Engineer: How does a binder cover exposed hydrophobic side chains while satisfying the charges around them? That is the problem at this site on a bacterial CBS domain-containing protein.

The target: MKVKDIMEPIKNWLTPEMSLREAVQVMRSTKRGHGLSVNGIVVLDQAMNLVGIVSTKDILRIIIPAHVFFEERLSDISWESIRREKSAIAESMLVSKIMTEDVRVIAAEETLLRCADIFLTEQIRRLPVVRSDGKVVGVVYLRDVYNALTKLLLE

The starting minibinder, with two helices: GEPVTEDEFFALAVPAQQDFRRQFKAVEARARAEDARIQARYGRTGDREELERGLAELSRRSDREEQALVQAFQRRVEAVPARLPR

Structure prediction before any mutation:
């Protein structure tokens, strides 16, 4: 059994030129198999090469300081001015400035046991799946590897 | 539909993403234009409660329109079944 047998195919992606607002709306609307929420979206360039990932943690790193900043200024600046500043940040902050670039990947032809080893060793929960030319074809999740391996154990 | 290769999948899905991005920008532009109209009315009336209601309603509508665009894009991509690599 190989990673390609259980991976989720790519359903959407981000580009480096997309805004924070676009990324947030994509993240909020994206579900994977069985309706489960995603916690990361791959970033692909125009040649469809993997250039990064935007995680919920990456998004939070941007928006939490912004919320703190705006809350501290509520007495100094009108509500409508704060609203405009939030919109400007959301529309101007690019995915290329938000994304994590150093992304671990796995080959589609790799075994589930190798995949599980990477998850445990590196303490990560998802891996972009690539073919030999580096193009992303899917994402594999720790939960799905667990489900597949435990099913095989009980056969 | 029959499964397509991954290159064929992206050739169909990339235009859908480009359409999504254009449509998303159009929603943002219309929202900015309506925001300006609401602000101008406040400049004439001084009615802060009307301003705050108008901007809140605009924000909710923009959110709904943007979410609908993402969902439409995702449906177009999901309608293109991809053949997994060997």

Analyst: All structures and binding effects here are predicted by computation, and none is measured. Each step builds on the best design so far and is compared with it.

Engineer: Take E6→R and A13→L. Binder E6 forms a salt bridge with target R131 and touches V137, while A13 rests on target W13.

Analyst: The modelled interface deteriorates sharply, leaving no reliable placement. Arginine may repel target R131, though its effect cannot be separated from leucine's.

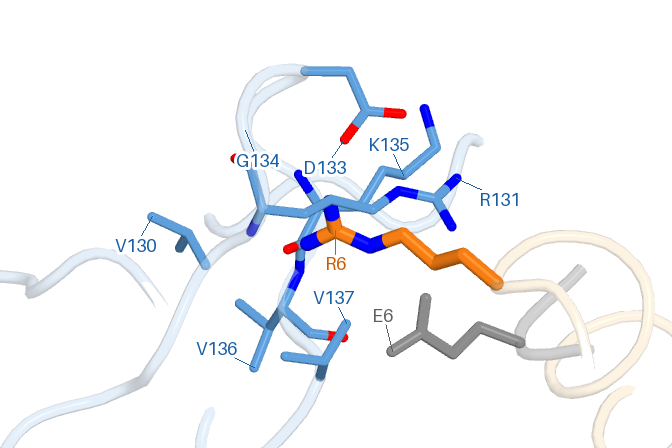
E6→R near target R131 and V137, with the old side chain gray, the new one orange and target residues blue. Throughout, dashed lines are the polar contacts of just the one model drawn; the text follows the consensus of the predictions, so the two can differ.

Engineer: What about R21→Y, L51→K and Q71→L? Binder R21 contacts target E22, M18 and the E17 backbone. The others graze target E80 and S29, respectively.

Analyst: This is far inferior by the score, and its contacts are uncertain. Removing arginine's salt bridge with target E22 may contribute.

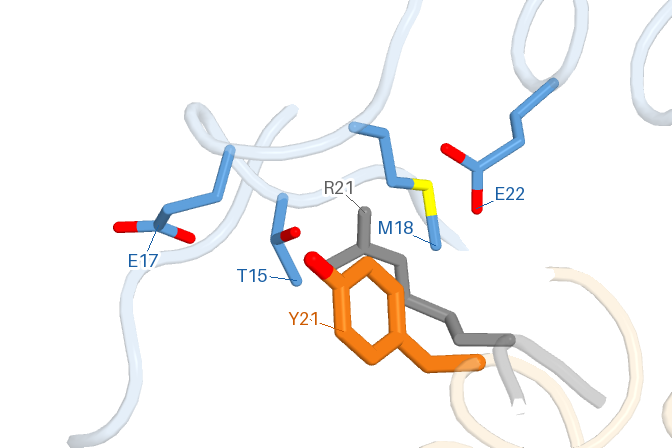
R21→Y near target E17, M18 and E22.

Engineer: And P3→L, F10→L and Q39→R? F10 lies against target I10, W13 and M48, Q39 brushes target E80, and P3 has no stable partner.

Analyst: The modelled interface deteriorates greatly. L10 retains only target M48, and neither L3 nor R39 finds a lasting contact. Elsewhere, links to target W13, W79 and R83 disappear, suggesting a widespread disturbance.

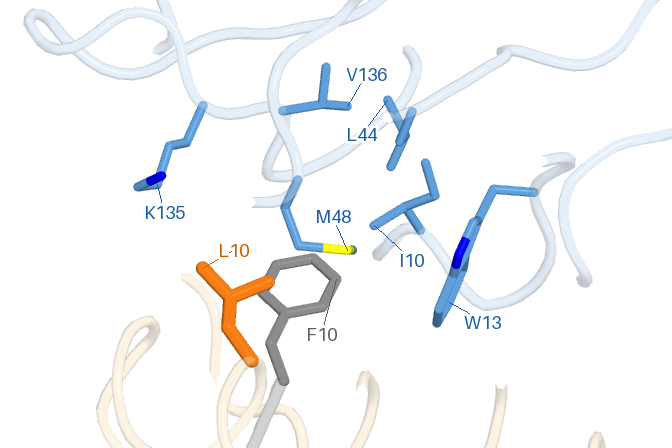
F10→L near target I10, W13 and M48.

Engineer: Consider Q18→L and E28→V. Q18 makes no consistent contact, and E28 sits against target E91.

Analyst: The modelled interface improves, and both substitutions carry forward. V28 still touches target E91, while L18 has no stable partner. Relieving repulsion between two glutamates is the likely reason, though it is not isolated.

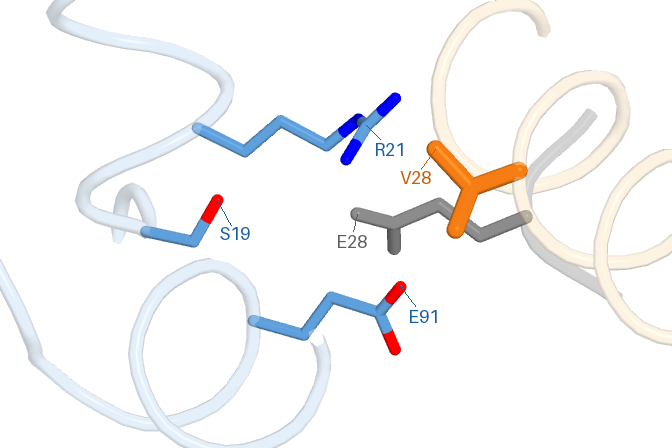
E28→V near target S19, R21 and E91.

Engineer: What do D7→G and Q67→T do? D7 has no regular contact, while Q67 leans on target Q25.

Analyst: They are inferior by the score. G7 stays unengaged, and T67 only skims target Q25 and S29. Threonine may be too short, and glycine may loosen the first helix.

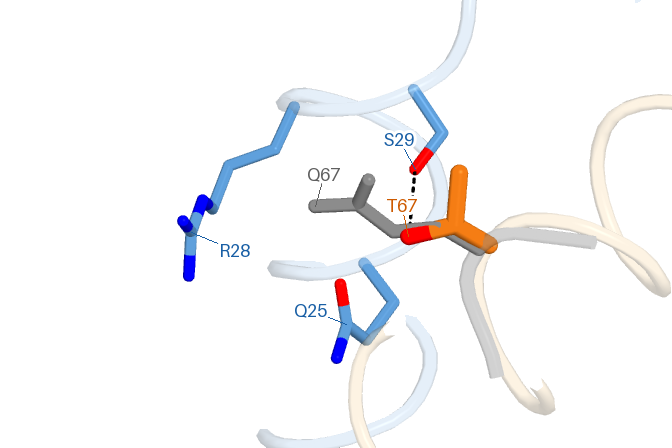
Q67→T near target Q25, R28 and S29.

Engineer: Now F10→L, P15→Q and R21→H. F10 touches target I10, W13, L44 and M48, and P15 has no stable partner. Binder R21 touches target M18 and pairs with E22.

Analyst: This step is superior by the score and becomes the best design so far. L10 meets target M48 and K135, H21 hydrogen-bonds to target E22, and Q15 stays free. Binder F20 gains contact with target E22, although Q17 loses its hydrogen bonds to target W13. Histidine may allow a closer fit, but no single substitution can be credited.

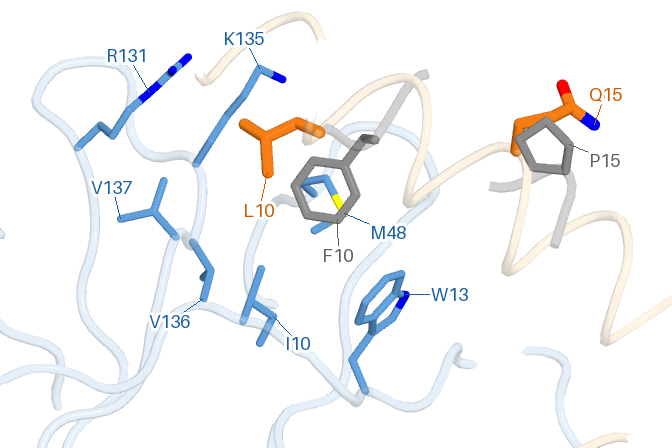
F10→L and P15→Q, with target W13, M48 and K135.

Engineer: How about F9→Y and H21→R? F9 brushes target I10, and H21 hydrogen-bonds to target E22.

Analyst: The modelled interface deteriorates. Y9 bonds to the target's I10 backbone, and arginine recovers its salt bridge, but F20 loses target E22. That packing may matter more than the added polar contacts.

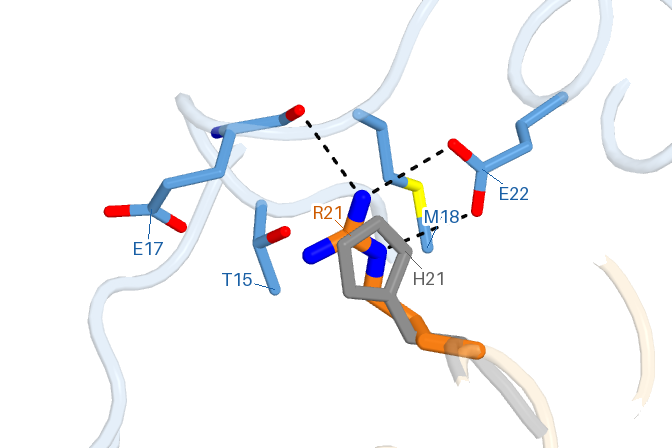
H21→R near target E17, M18 and E22.

Engineer: And E52→K with Q74→I? E52 rests on target W79, while Q74 hydrogen-bonds to target N12 and the S29 backbone.

Analyst: The result is about level by the score, so neither is kept. K52 still touches target W79, while I74 makes only glancing contacts. New links, including binder R48 to target D76, may offset the lost hydrogen bonds.

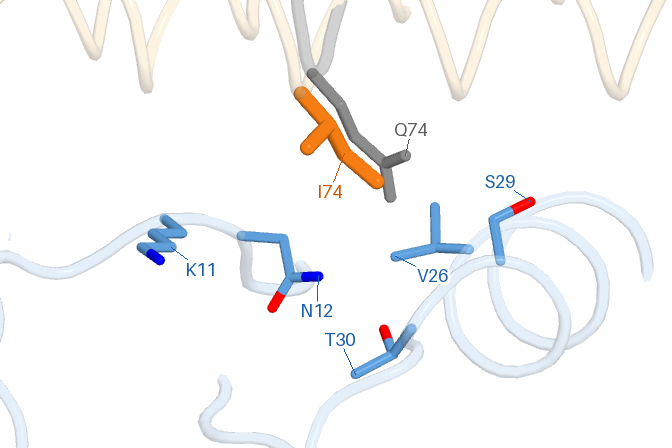
Q74→I near target K11, N12 and S29.

Engineer: Take L18→E and H21→R. L18 now touches target Q46, and H21 bonds to target E22.

Analyst: The pair is inferior by the score. E18 holds no steady contact, arginine pairs with target E22, and F20 again loses that residue. The repetition suggests histidine suits this spot better, though arginine never returns alone.

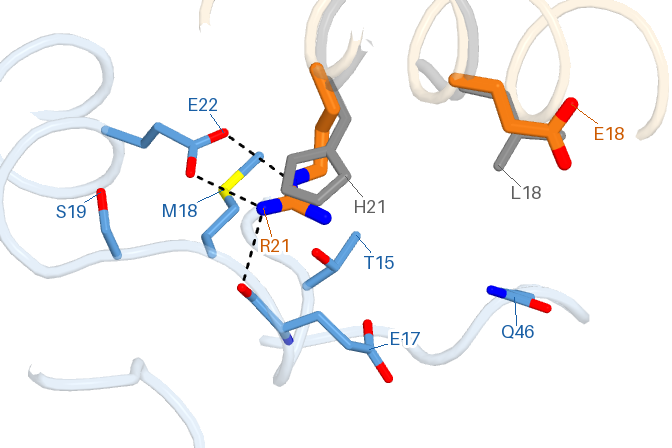
H21→R and L18→E, with target E17, E22 and Q46.

Engineer: What of F20→L and E52→S? F20 covers target M18, E22 and V26, and E52 touches target W79.

Analyst: The modelled interface rates about the same, and the best design so far stands. L20 merely grazes target E22 and V26, and S52 loses its partner. The contacts do not explain this tolerance, which weakens the idea that F20's packing is decisive.

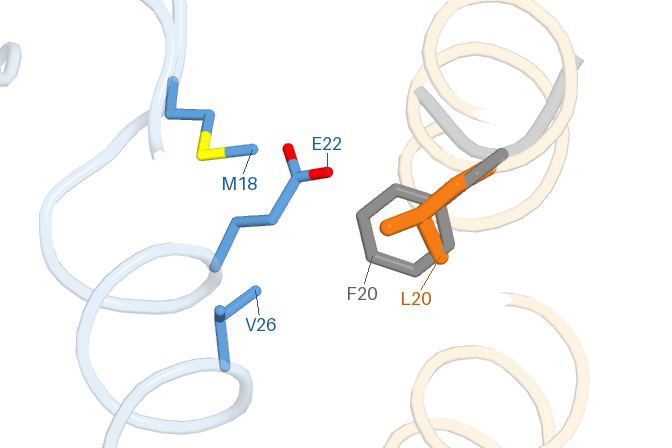
F20→L near target M18, E22 and V26.

Engineer: Consider V77→A and R86→S. V77 lies against target K11 and W13, while R86 at the binder's tail has no fixed partner.

Analyst: Here the modelled interface deteriorates. A77 keeps target W13 but loses K11, and S86 remains free. Alanine probably fills the space less well than valine.

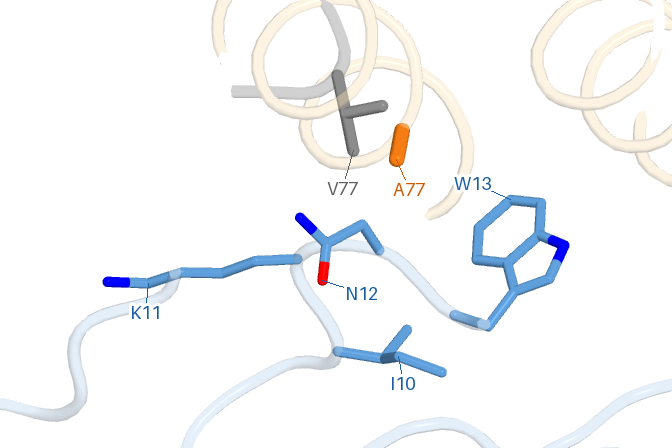
V77→A near target K11 and W13.

Engineer: And E6→L, Q17→M and E66→M? E6 pairs with target R131, and Q17 touches target W13 and T15. E66 forms a salt bridge with target R21 and a hydrogen bond with Q25.

Analyst: By the score this is far inferior, and the binder cannot be placed with confidence. Removing the acidic partners of two target arginines is a plausible cause.

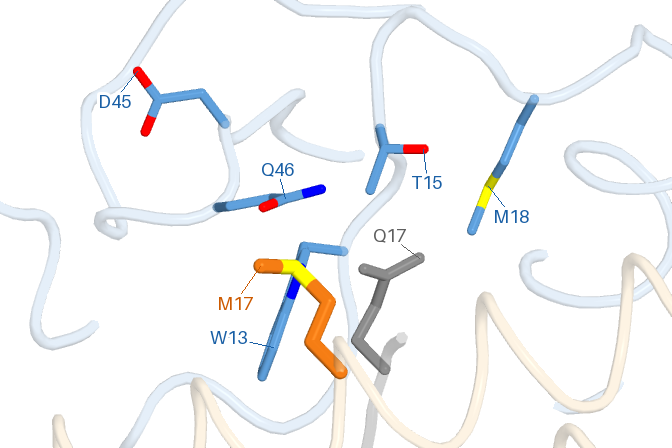
Q17→M near target W13, T15 and M18.

Engineer: What happens with H21→Y and E66→Q? H21 bonds to target E22, and E66 to target R21 and Q25.

Analyst: The modelled interface deteriorates severely, with no trustworthy arrangement to inspect. Tyrosine may be too bulky, or neutral glutamine may be a poor partner for the target's arginine.

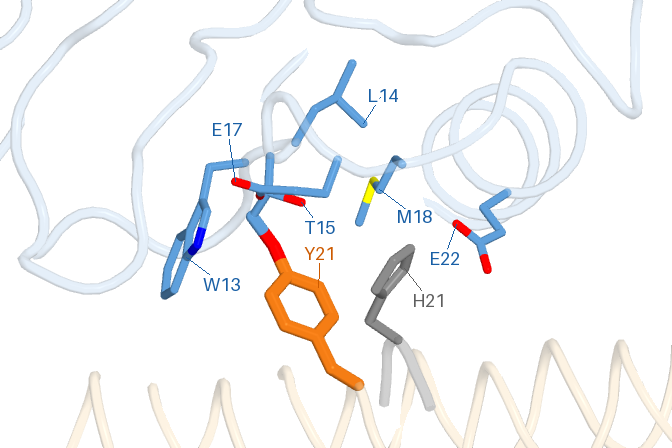
H21→Y near target E17, M18 and E22.

Engineer: Now D35→L, E66→S and V77→T. D35 pairs with target R83, E66 engages target R21 and Q25, and V77 touches target K11 and W13.

Analyst: This variant is greatly inferior by the score, and its position is unresolved. Neither leucine nor serine can form a salt bridge, which may explain it, and threonine adds polarity at a packing position.

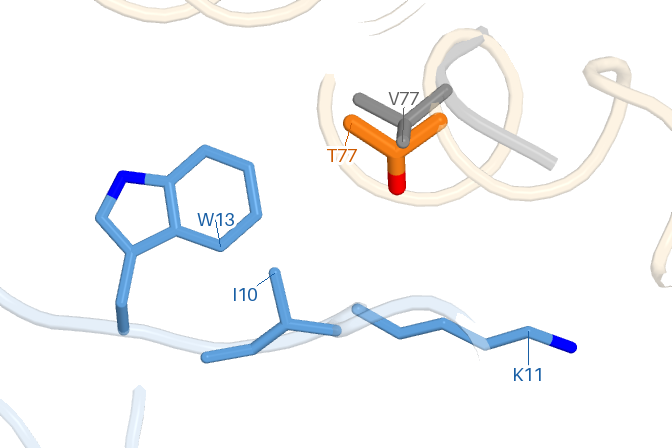
V77→T near target I10, K11 and W13.

Engineer: How about E6→H and H21→L? Their present partners are target R131 and E22, respectively.

Analyst: The modelled interface deteriorates steeply. H6 touches target R131 and V137 without a salt bridge, and L21 trades target E22 for M18. Farther away, D35 switches from target R83 to R84. Packing alone seems unable to replace the polar pairings.

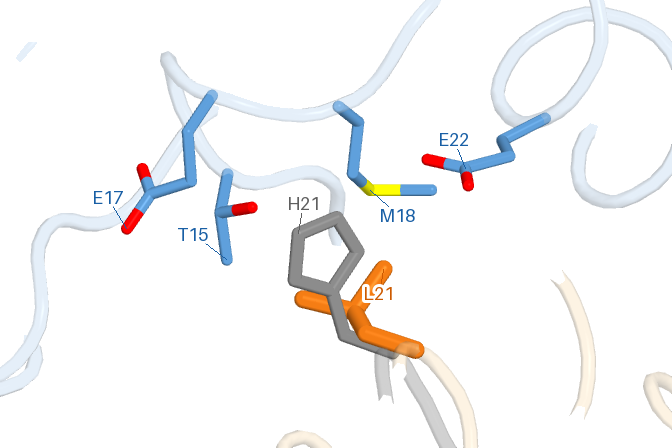
H21→L near target M18 and E22.

Engineer: And G54→E with P81→A? Both positions lie in the second helix, without steady target contacts.

Analyst: The modelled interface improves, and both are kept. A81 and L84 now meet target P9, E6 regains target V137, and E54 stays unpaired. Glycine and proline both tend to destabilize helices, so either replacement may steady the binder.

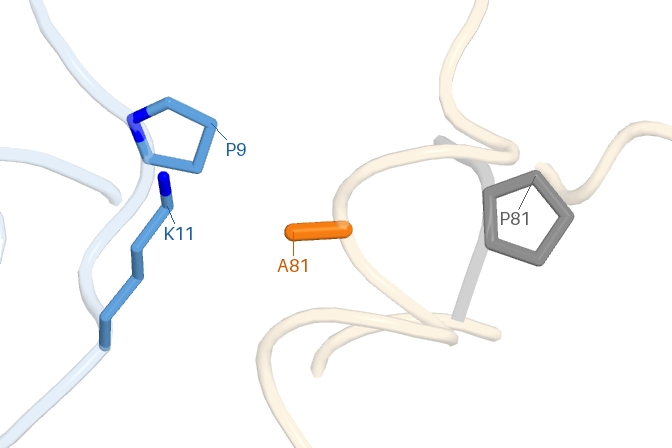
P81→A near target P9 and K11.

Engineer: Which design is best overall?

Analyst: The one carrying F10→L, P15→Q, Q18→L, R21→H, E28→V, G54→E and P81→A. It is far superior to the start by the score, and its interface is confidently predicted.

Its sequence: GEPVTEDEFLALAVQAQLDFHRQFKAVVARARAEDARIQARYGRTGDREELERELAELSRRSDREEQALVQAFQRRVEAVAARLPR

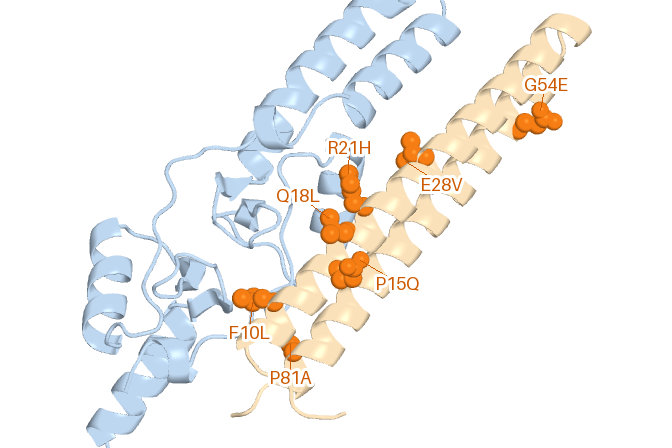
The whole final complex, with the target pale blue, the binder pale orange and side chains differing from the start as orange spheres.

Engineer: What does this target want from a binder?

Analyst: The predictions favor acids facing the target's arginines: binder E6 against R131, D35 against R83 and E66 against R21. Every step removing one is far inferior by the score, though always alongside other substitutions. Binder D63 also pairs with target R28, but is untested.

Between those charges, they favor hydrophobic packing, with L10 on target M48, V77 on target K11 and W13, and A81 on target P9. At binder position 21, a compact hydrogen-bonding histidine appears to suit target E22. Positions 20, 52 and 74 seem more tolerant.

They argue against like charges facing target E91 or R131, tyrosine or leucine at binder position 21, and glycine or proline within the helices. Because every step combines substitutions, each of these preferences remains an inference.